# Fitting a nanobody to a bacterial UPF0102 protein

The starting design is a 113-residue nanobody whose three binding loops, CDR1 to CDR3, rest against strands and a helix of the bacterial UPF0102 protein DMD41_03130.

Target: MRSGLRSDPQEWTDERHRQGLAGERQAIRYLQSRGWFVLAHRFRMGRTEIDLVARRGRLVAFIEVKARRSDAFGSPLEAVTGAKRRELVKAARAWVDRLGRPTDVYRFDCIALTGDRLEHLEDAFRPGWR

Starting nanobody: DVQLVESGGGLVQPGGSLRLSCAASESISDYGVMAWYRQGPGEQRELVAVIFLDGGTIYADSVKGRFTISRDNAKNMVYLLMSNLRPEDTAVYYCNRVDQEPWGQGTQVTVSS

Folding the sequences together gives this model.
């Protein structure tokens, strides 16, 4: 029997990564059922990561997926604040500069998952791009 | 970390064609944007073609109409069909998930003149 499985910090980090993946896959299925095309999953630029990038027509949404407990407080918008918004804007700017089409219109959304329930908060914040 | 292995390069005459292949070690092609880059002698690595999960594509102006990127998610493969090759297309070609480390070894394409 291989030791290390019960207390390996690397395997503990991997488990949380896999748990977040299940919620992201649920969000992908939701988006597809609503007519979105998922362009990228876990789009990384440097150390910044966007959970989902999806398109519907000319609209490209940069989407954060959040798991919530049933007793969670506050709006999902409060969970995407401060430094996280700045990180998301940085990665989204990289998408626009490298991968954007001239006709694309951009939006930041949040998908909150509470058990089996899903709330899609469209236009969760504005990036302030010029 | 996903491993990407490029192949299909070689020596070709101007006007010729080649098909490059990129094999991925994991199923990242199912849910990720994929791209081909190239780096010529003494040059910086540049983006050549992009394919999104929905099949949409973007091409550098220098290769539009001559190169076609495609993907086969069932085989976990990405391809670059290069046609009407020119000496300036000579480069090492890399497959990547858009500027993500590590980079593969690439595959050399040489268009003789």
């Amino acid at each position: 029997m291989r030791s290390g499985l019960r207390s390996d910090p690397q395997e503990w980090t991997d488990e949380r990564h896999r748990q977040g993946l299940a919620g992201e896959r649920q969000a992908i299925r939701y988006l597809q059922s609503r007519g979105w095309f998922v362009l990228a999953h876990r789009f990384r630029m440097g150390r910044t990561e966007i959970d989902l990038v999806a398109r519907r027509g000319r609209l490209v949404a940069f989407i954060e997926v959040k798991a919530r407990r049933s007793d969670a407080f506050g709006s999902p918008l409060e969970a995407v604040t401060g430094a996280k918004r700045r990180e998301l804007v940085k990665a989204a700017r990289a998408w626009v500069d490298r991968l954007g089409r001239p006709t694309d219109v951009y939006r930041f959304d949040c998908i909150a998952l509470t058990g089996d329930r899903l709330e899609h908060l469209e236009d969760a914040f504005r990036p302030g791009w010029r | 970390d996903v491993q990407l292995v490029e192949s299909g390069g070689g020596l070709v005459q101007p006007g010729g064609s080649l098909r490059l292949s990129c094999a991925a070690s994991e199923s990242i092609s199912d849910y990720g944007v994929m791209a081909w880059y190239r780096q010529g002698p003494g040059e910086q690595r540049e983006l050549v073609a992009v394919i999104f999960l929905d099949g949409g594509t973007i091409y550098a102006d220098s290769v539009k109409g001559r190169f076609t990127i495609s993907r086969d998610n069932a085989k976990n493969m990405v391809y670059l069909l290069m046609s009407n090759l020119r000496p300036e297309d000579t480069a090492v070609y890399y497959c990547n998930r858009v500027d993500q480390e590590p980079w593969g070894q690439g595959t050399q394409v040489t268009v003789s003149s």

Numbering runs sequentially along each chain, without an antibody scheme. The binder's Y31 and L53 form backbone hydrogen bonds with target H41 and L39, while its F52 lies against target L39, W95 and L99. Salt bridges join binder D54 to target R55 and binder D99 to target R98.

All structures and binding effects here are computed, and none has been tested experimentally. Each mutant edits the baseline, the best design so far.

## The rim near target R44

Which binds more strongly, V33L+Q100P or the baseline?

Result: The baseline, by a wide predicted margin. The mutant cannot be placed reliably on the target. Originally, V33 in CDR1 grazes target L39, A40 and F43, and Q100 in CDR3 leans on target R44. Leucine may crowd its site, or proline may distort the loop.

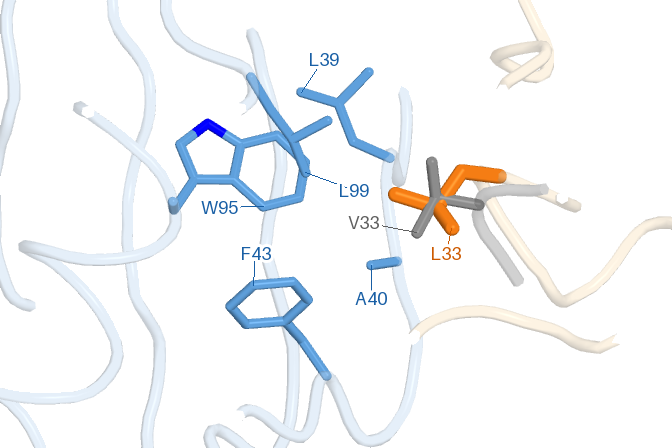
V33L near target L39, A40 and F43, with the old side chain gray, the new one orange and target residues blue. Throughout, dashed lines are the polar contacts of just the one model drawn; a bond that most other predictions lack is treated as absent in the text.

Is I58D+Q100Y a better binder, a worse one, or equivalent?

Result: Much worse in the model, with no dependable binding position. I58 in CDR2 lightly touches target L99, an oily neighbor that may not suit aspartate. Tyrosine also brings a bulky ring beside target R44.

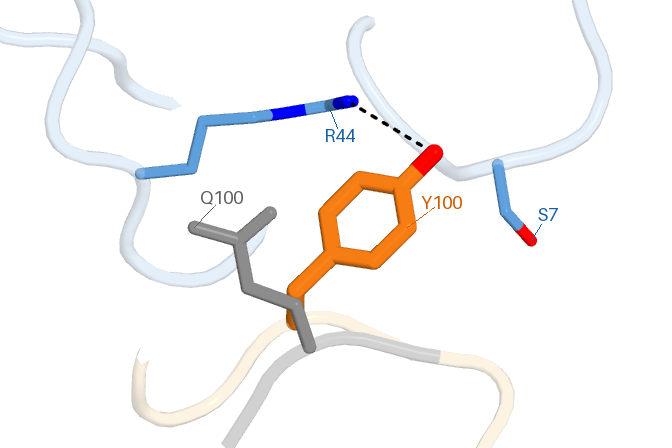
Q100Y with target S7 and R44.

## The strands and the hydrophobic patch

Would Y31R+F52I weaken binding or strengthen it?

Result: It is predicted to weaken it greatly, leaving the placement uncertain. The edits remove CDR1's ring against target I28 and H41 and CDR2's ring against the hydrophobic patch of target L39, W95 and L99. Branched isoleucine may cover that patch poorly, though arginine could also be responsible.

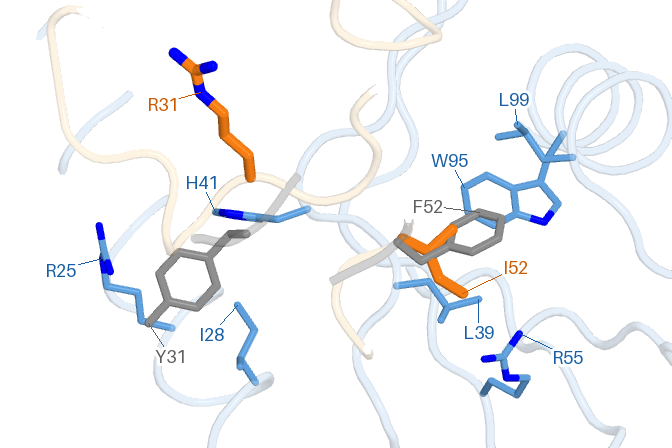
F52I and Y31R laid onto the baseline pose, near target I28, H41, L39 and W95.

How does F52W+D99E rank against the baseline?

Result: Far lower in predicted binding, with no trustworthy complex. Both edits keep their chemistry but add size. Tryptophan may overfill the patch, or glutamate may shift CDR3's contact with target R98.

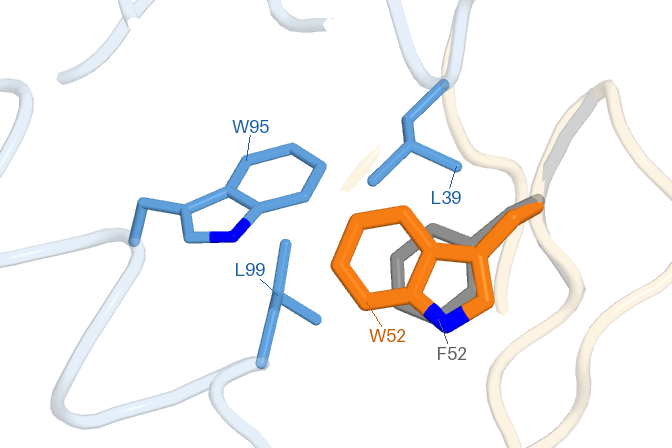
F52W laid onto the baseline pose, with target L39, W95 and L99.

Is Y31K+V50I better, worse or equivalent?

Result: Far worse, the model predicts, and it finds no convincing fit. Lysine puts a charge where tyrosine met target I28 and H41, while isoleucine enlarges a CDR2 residue already touching target L99. Either could be the problem.

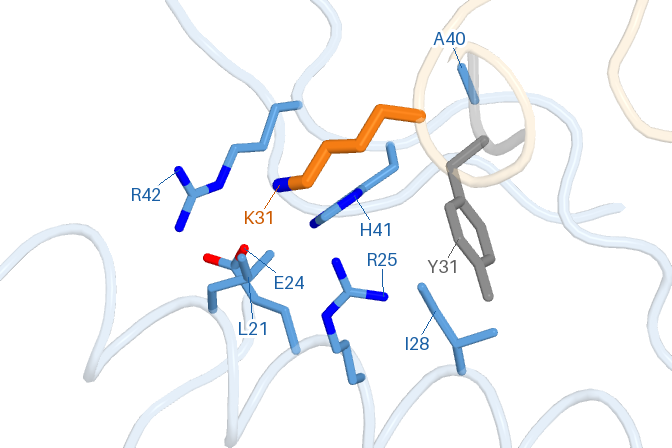
Y31K laid onto the baseline pose, near target R25, I28 and H41.

Would Y31I+D54E help or hurt?

Result: It hurts predicted binding. I31 only brushes target H41, losing tyrosine's contact with I28 and the backbone bond. In CDR2, E54 keeps target F37, reaches V38 and hydrogen-bonds to Q32, but gives up the R55 salt bridge. The gains apparently fail to cover the losses.

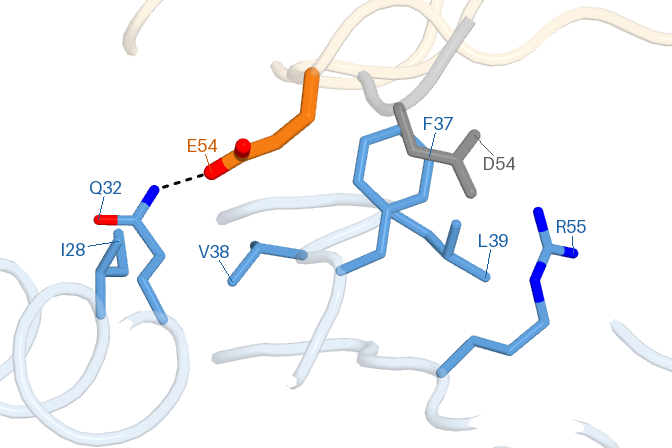
D54E with target Q32, F37, V38 and R55.

Which binds more strongly, F52N+R97H or the baseline?

Result: The baseline is expected to be much stronger, and the mutant's position is unresolved. Small, polar asparagine seems a poor partner for the hydrophobic patch. R97 in CDR3 only skims target H41, but its replacement may matter too.

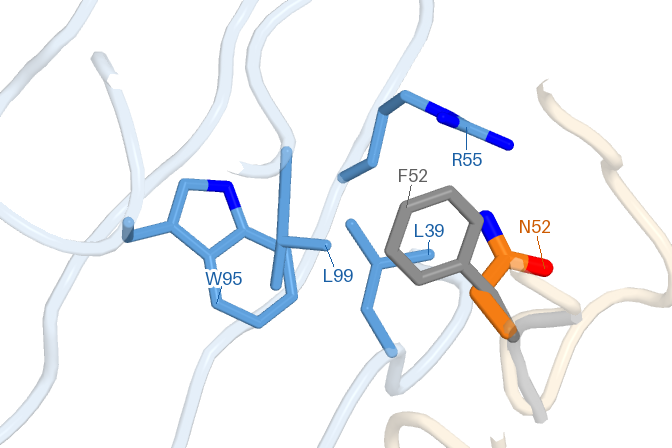
F52N laid onto the baseline pose, with target L39, R55, W95 and L99.

Is D54G+G56Q an improvement, a setback or a draw?

Result: A large predicted setback, without a reliable docked structure. Glycine removes the side chain that met target F37 and R55. G56 has no steady target contact, but its flexibility may help CDR2 turn.

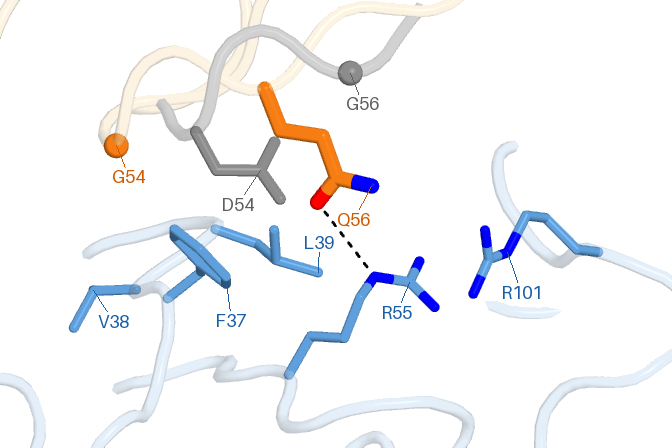
D54G and G56Q near target F37, R55 and R101.

Would S29L+Y31T make binding worse or better?

Result: Better in the model, and this becomes the baseline. CDR1 position 29 makes no lasting target contact before or after. T31 loses the ring's packing against target I28 and H41 but keeps the backbone bond to H41. The contacts do not explain the gain.

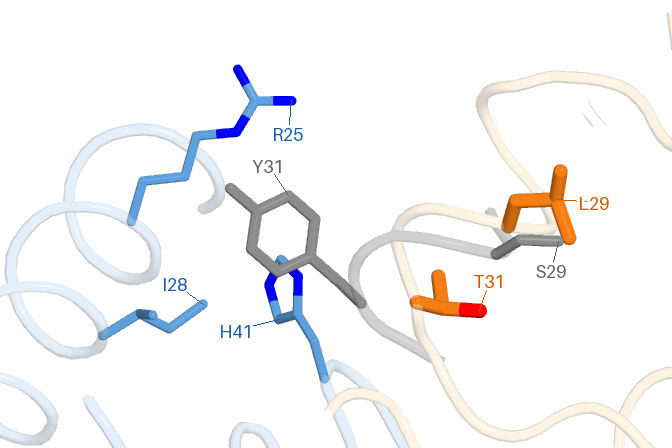
Y31T and S29L with target R25, I28 and H41.

How does V50P+F52M rank against this baseline?

Result: It is predicted to bind more strongly, and both edits carry forward. P50 still meets target L99, and flexible, nonpolar M52 covers the same patch as phenylalanine. Meanwhile, binder V33 moves from target A40 to L99, and binder G32 takes over T31's backbone bond to H41 and adds one to R42. This resettling of CDR1 may be the benefit.

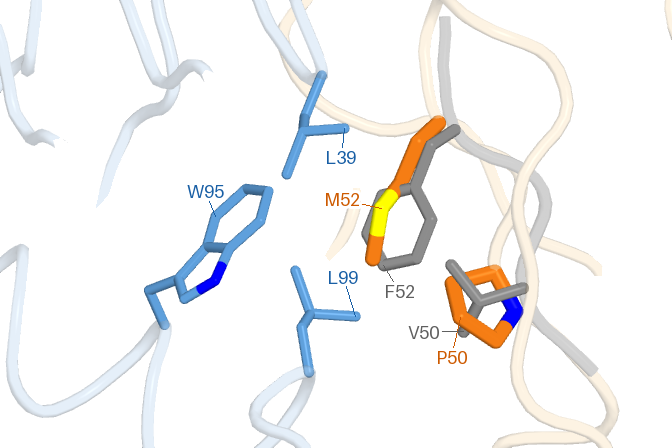
F52M and V50P with target L39, W95 and L99.

## CDR3 and the neighboring loops

Is M52Y+D99Y better, worse or equivalent?

Result: Much worse by prediction, with no credible placement. One tyrosine brings a hydroxyl to the hydrophobic patch, and the other removes the salt bridge to target R98. Their effects cannot be separated.

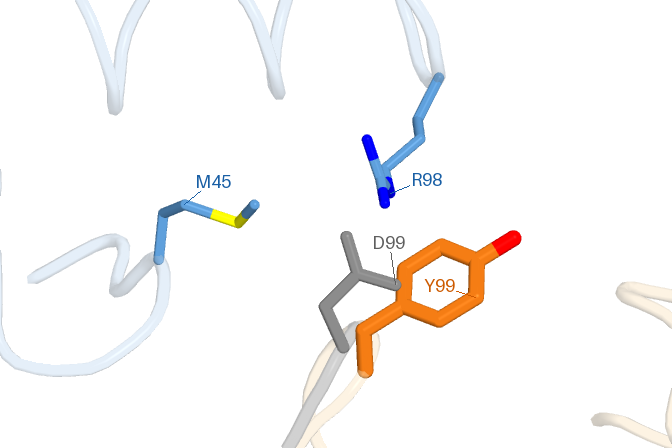
D99Y laid onto the baseline pose, with target M45 and R98.

Would M52F+V98F+D99L hurt or help?

Result: It helps predicted binding, giving a new baseline. The restored F52 covers the same patch. Where V98 touched target F43, F98 also reaches target R98 and L99. Binder L99 trades the salt bridge for contact with target M45, and binder R97 gains a hydrogen bond to target R42's backbone. Broader nonpolar contact plausibly outweighs the lost charge pair.

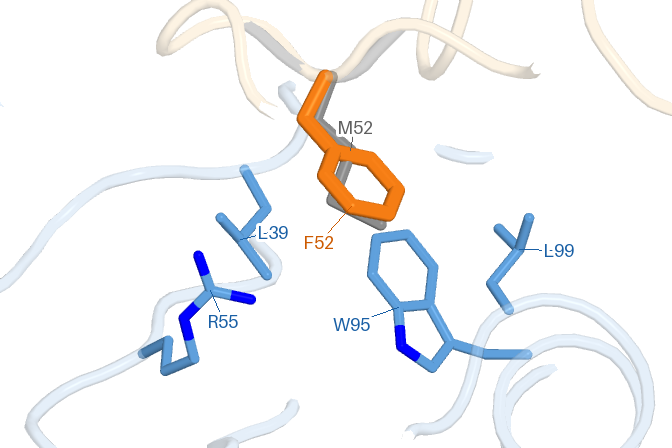
M52F with target L39, R55, W95 and L99.

Which binds more strongly, L29I+P50K+Q100H or the baseline?

Result: The baseline, by far in the model, which cannot position the mutant with confidence. Lysine puts a charge against hydrophobic target L99, and histidine may disturb Q100's hydrogen bond to target R44's backbone. L29 only grazes target H41, making it a less obvious suspect.

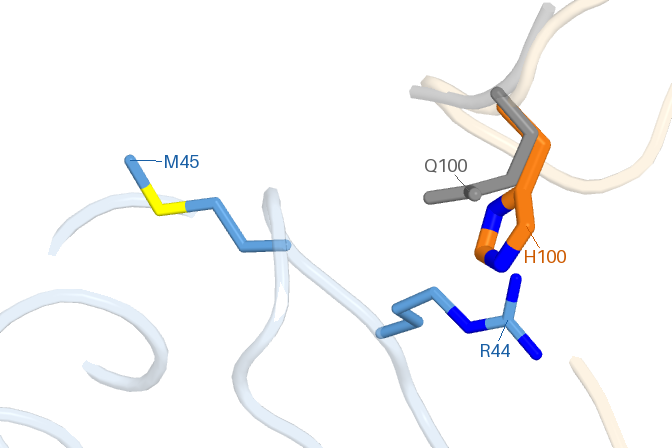
Q100H laid onto the baseline pose, with target R44 and M45.

Is F52L+L53Y+L99M better, worse or equivalent?

Result: Worse in predicted binding. L52 keeps target L39 but loses W95 and L99. Binder I58 also leaves target L99, and R97 loses its backbone partner. There are gains: Y53 adds target I28 and H41, M99 adds target R98, and binder D30 bonds to target R25 and H41. Covering the patch seems to matter more.

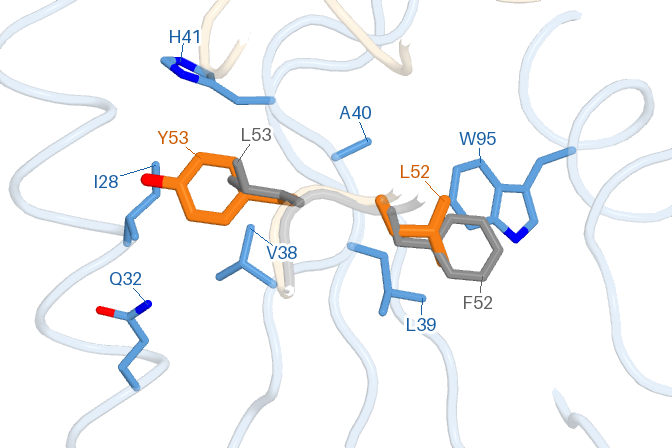
L53Y and F52L near target I28, L39, H41 and W95.

Would D30Q+F98N weaken binding or strengthen it?

Result: It weakens predicted binding sharply. N98 leaves target F43, R98 and L99 for R44, hydrogen-bonding to its backbone. In CDR1, Q30 keeps target H41 but swaps R42 for L21. Binder R97 again loses its hydrogen bond, although binder L99 gains target R98. Losing the ring's broad contact is a likely cause.

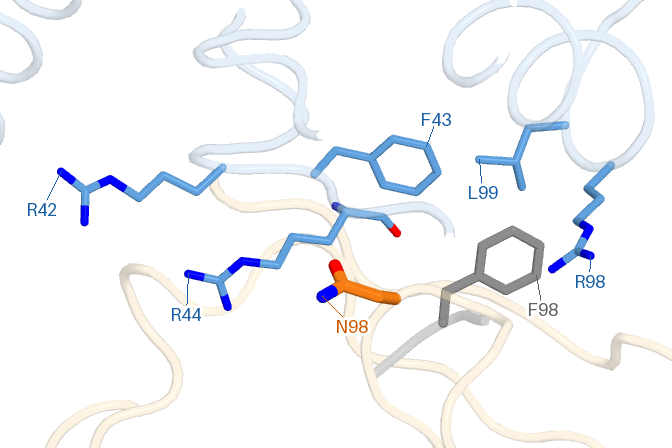
F98N with target F43, R44, R98 and L99.

How does T31S+R97M+L99Y rank against the baseline?

Result: They look equivalent in the model, so the baseline stays. S31, like threonine, brushes target H41 and R42. M97 loses the bond to target R42 but removes a positive charge near R44. Y99 leaves target M45 to touch and hydrogen-bond with R98, while binder F98 picks up M45 and I58 loses target L99. These trades may cancel.

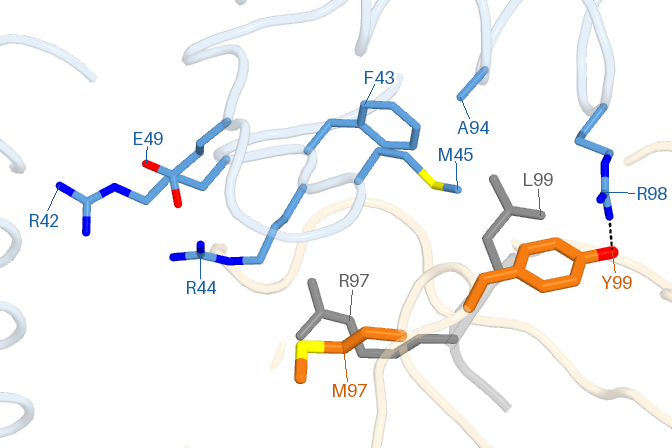
L99Y and R97M near target R42, R44, M45 and R98.

## What this target wants

The best design carries S29L+Y31T+V50P+V98F+D99L. It has a confidently modeled interface and is predicted to bind far better than the start.

Final nanobody: DVQLVESGGGLVQPGGSLRLSCAASESILDTGVMAWYRQGPGEQRELVAPIFLDGGTIYADSVKGRFTISRDNAKNMVYLLMSNLRPEDTAVYYCNRFLQEPWGQGTQVTVSS

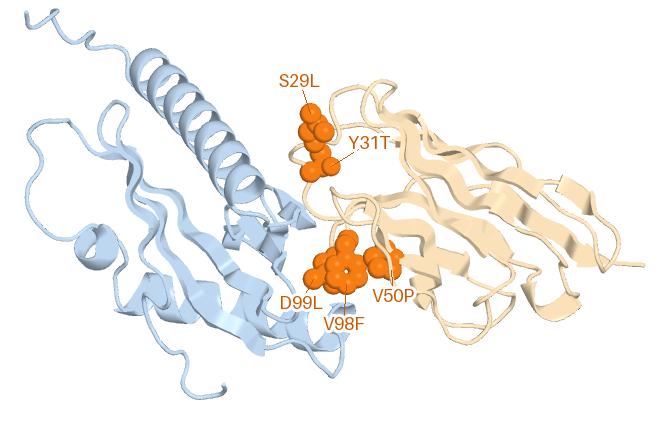
The final complex, with the target pale blue, the binder pale orange and side chains that differ from the start as orange spheres.

The predictions favor nonpolar cover for target L39, F43, W95 and L99. That means phenylalanine or methionine at binder position 52 and phenylalanine at 98, supported by V33, P50 and I58. Along the target's strands, they favor backbone bonds from binder G32 and L53, a small residue at 31, and aspartate at 54 to pair with target R55. Binder R97 and Q100 bond to the target's backbone at R42 and R44, though R97 appears replaceable. Position 99 needs no negative charge and accommodates leucine or tyrosine.

The models argue against charged or small polar residues facing the hydrophobic patch, other side chains tried at 52, and replacing D54 or Q100. Because every edit came with others, these preferences remain inferences from combinations.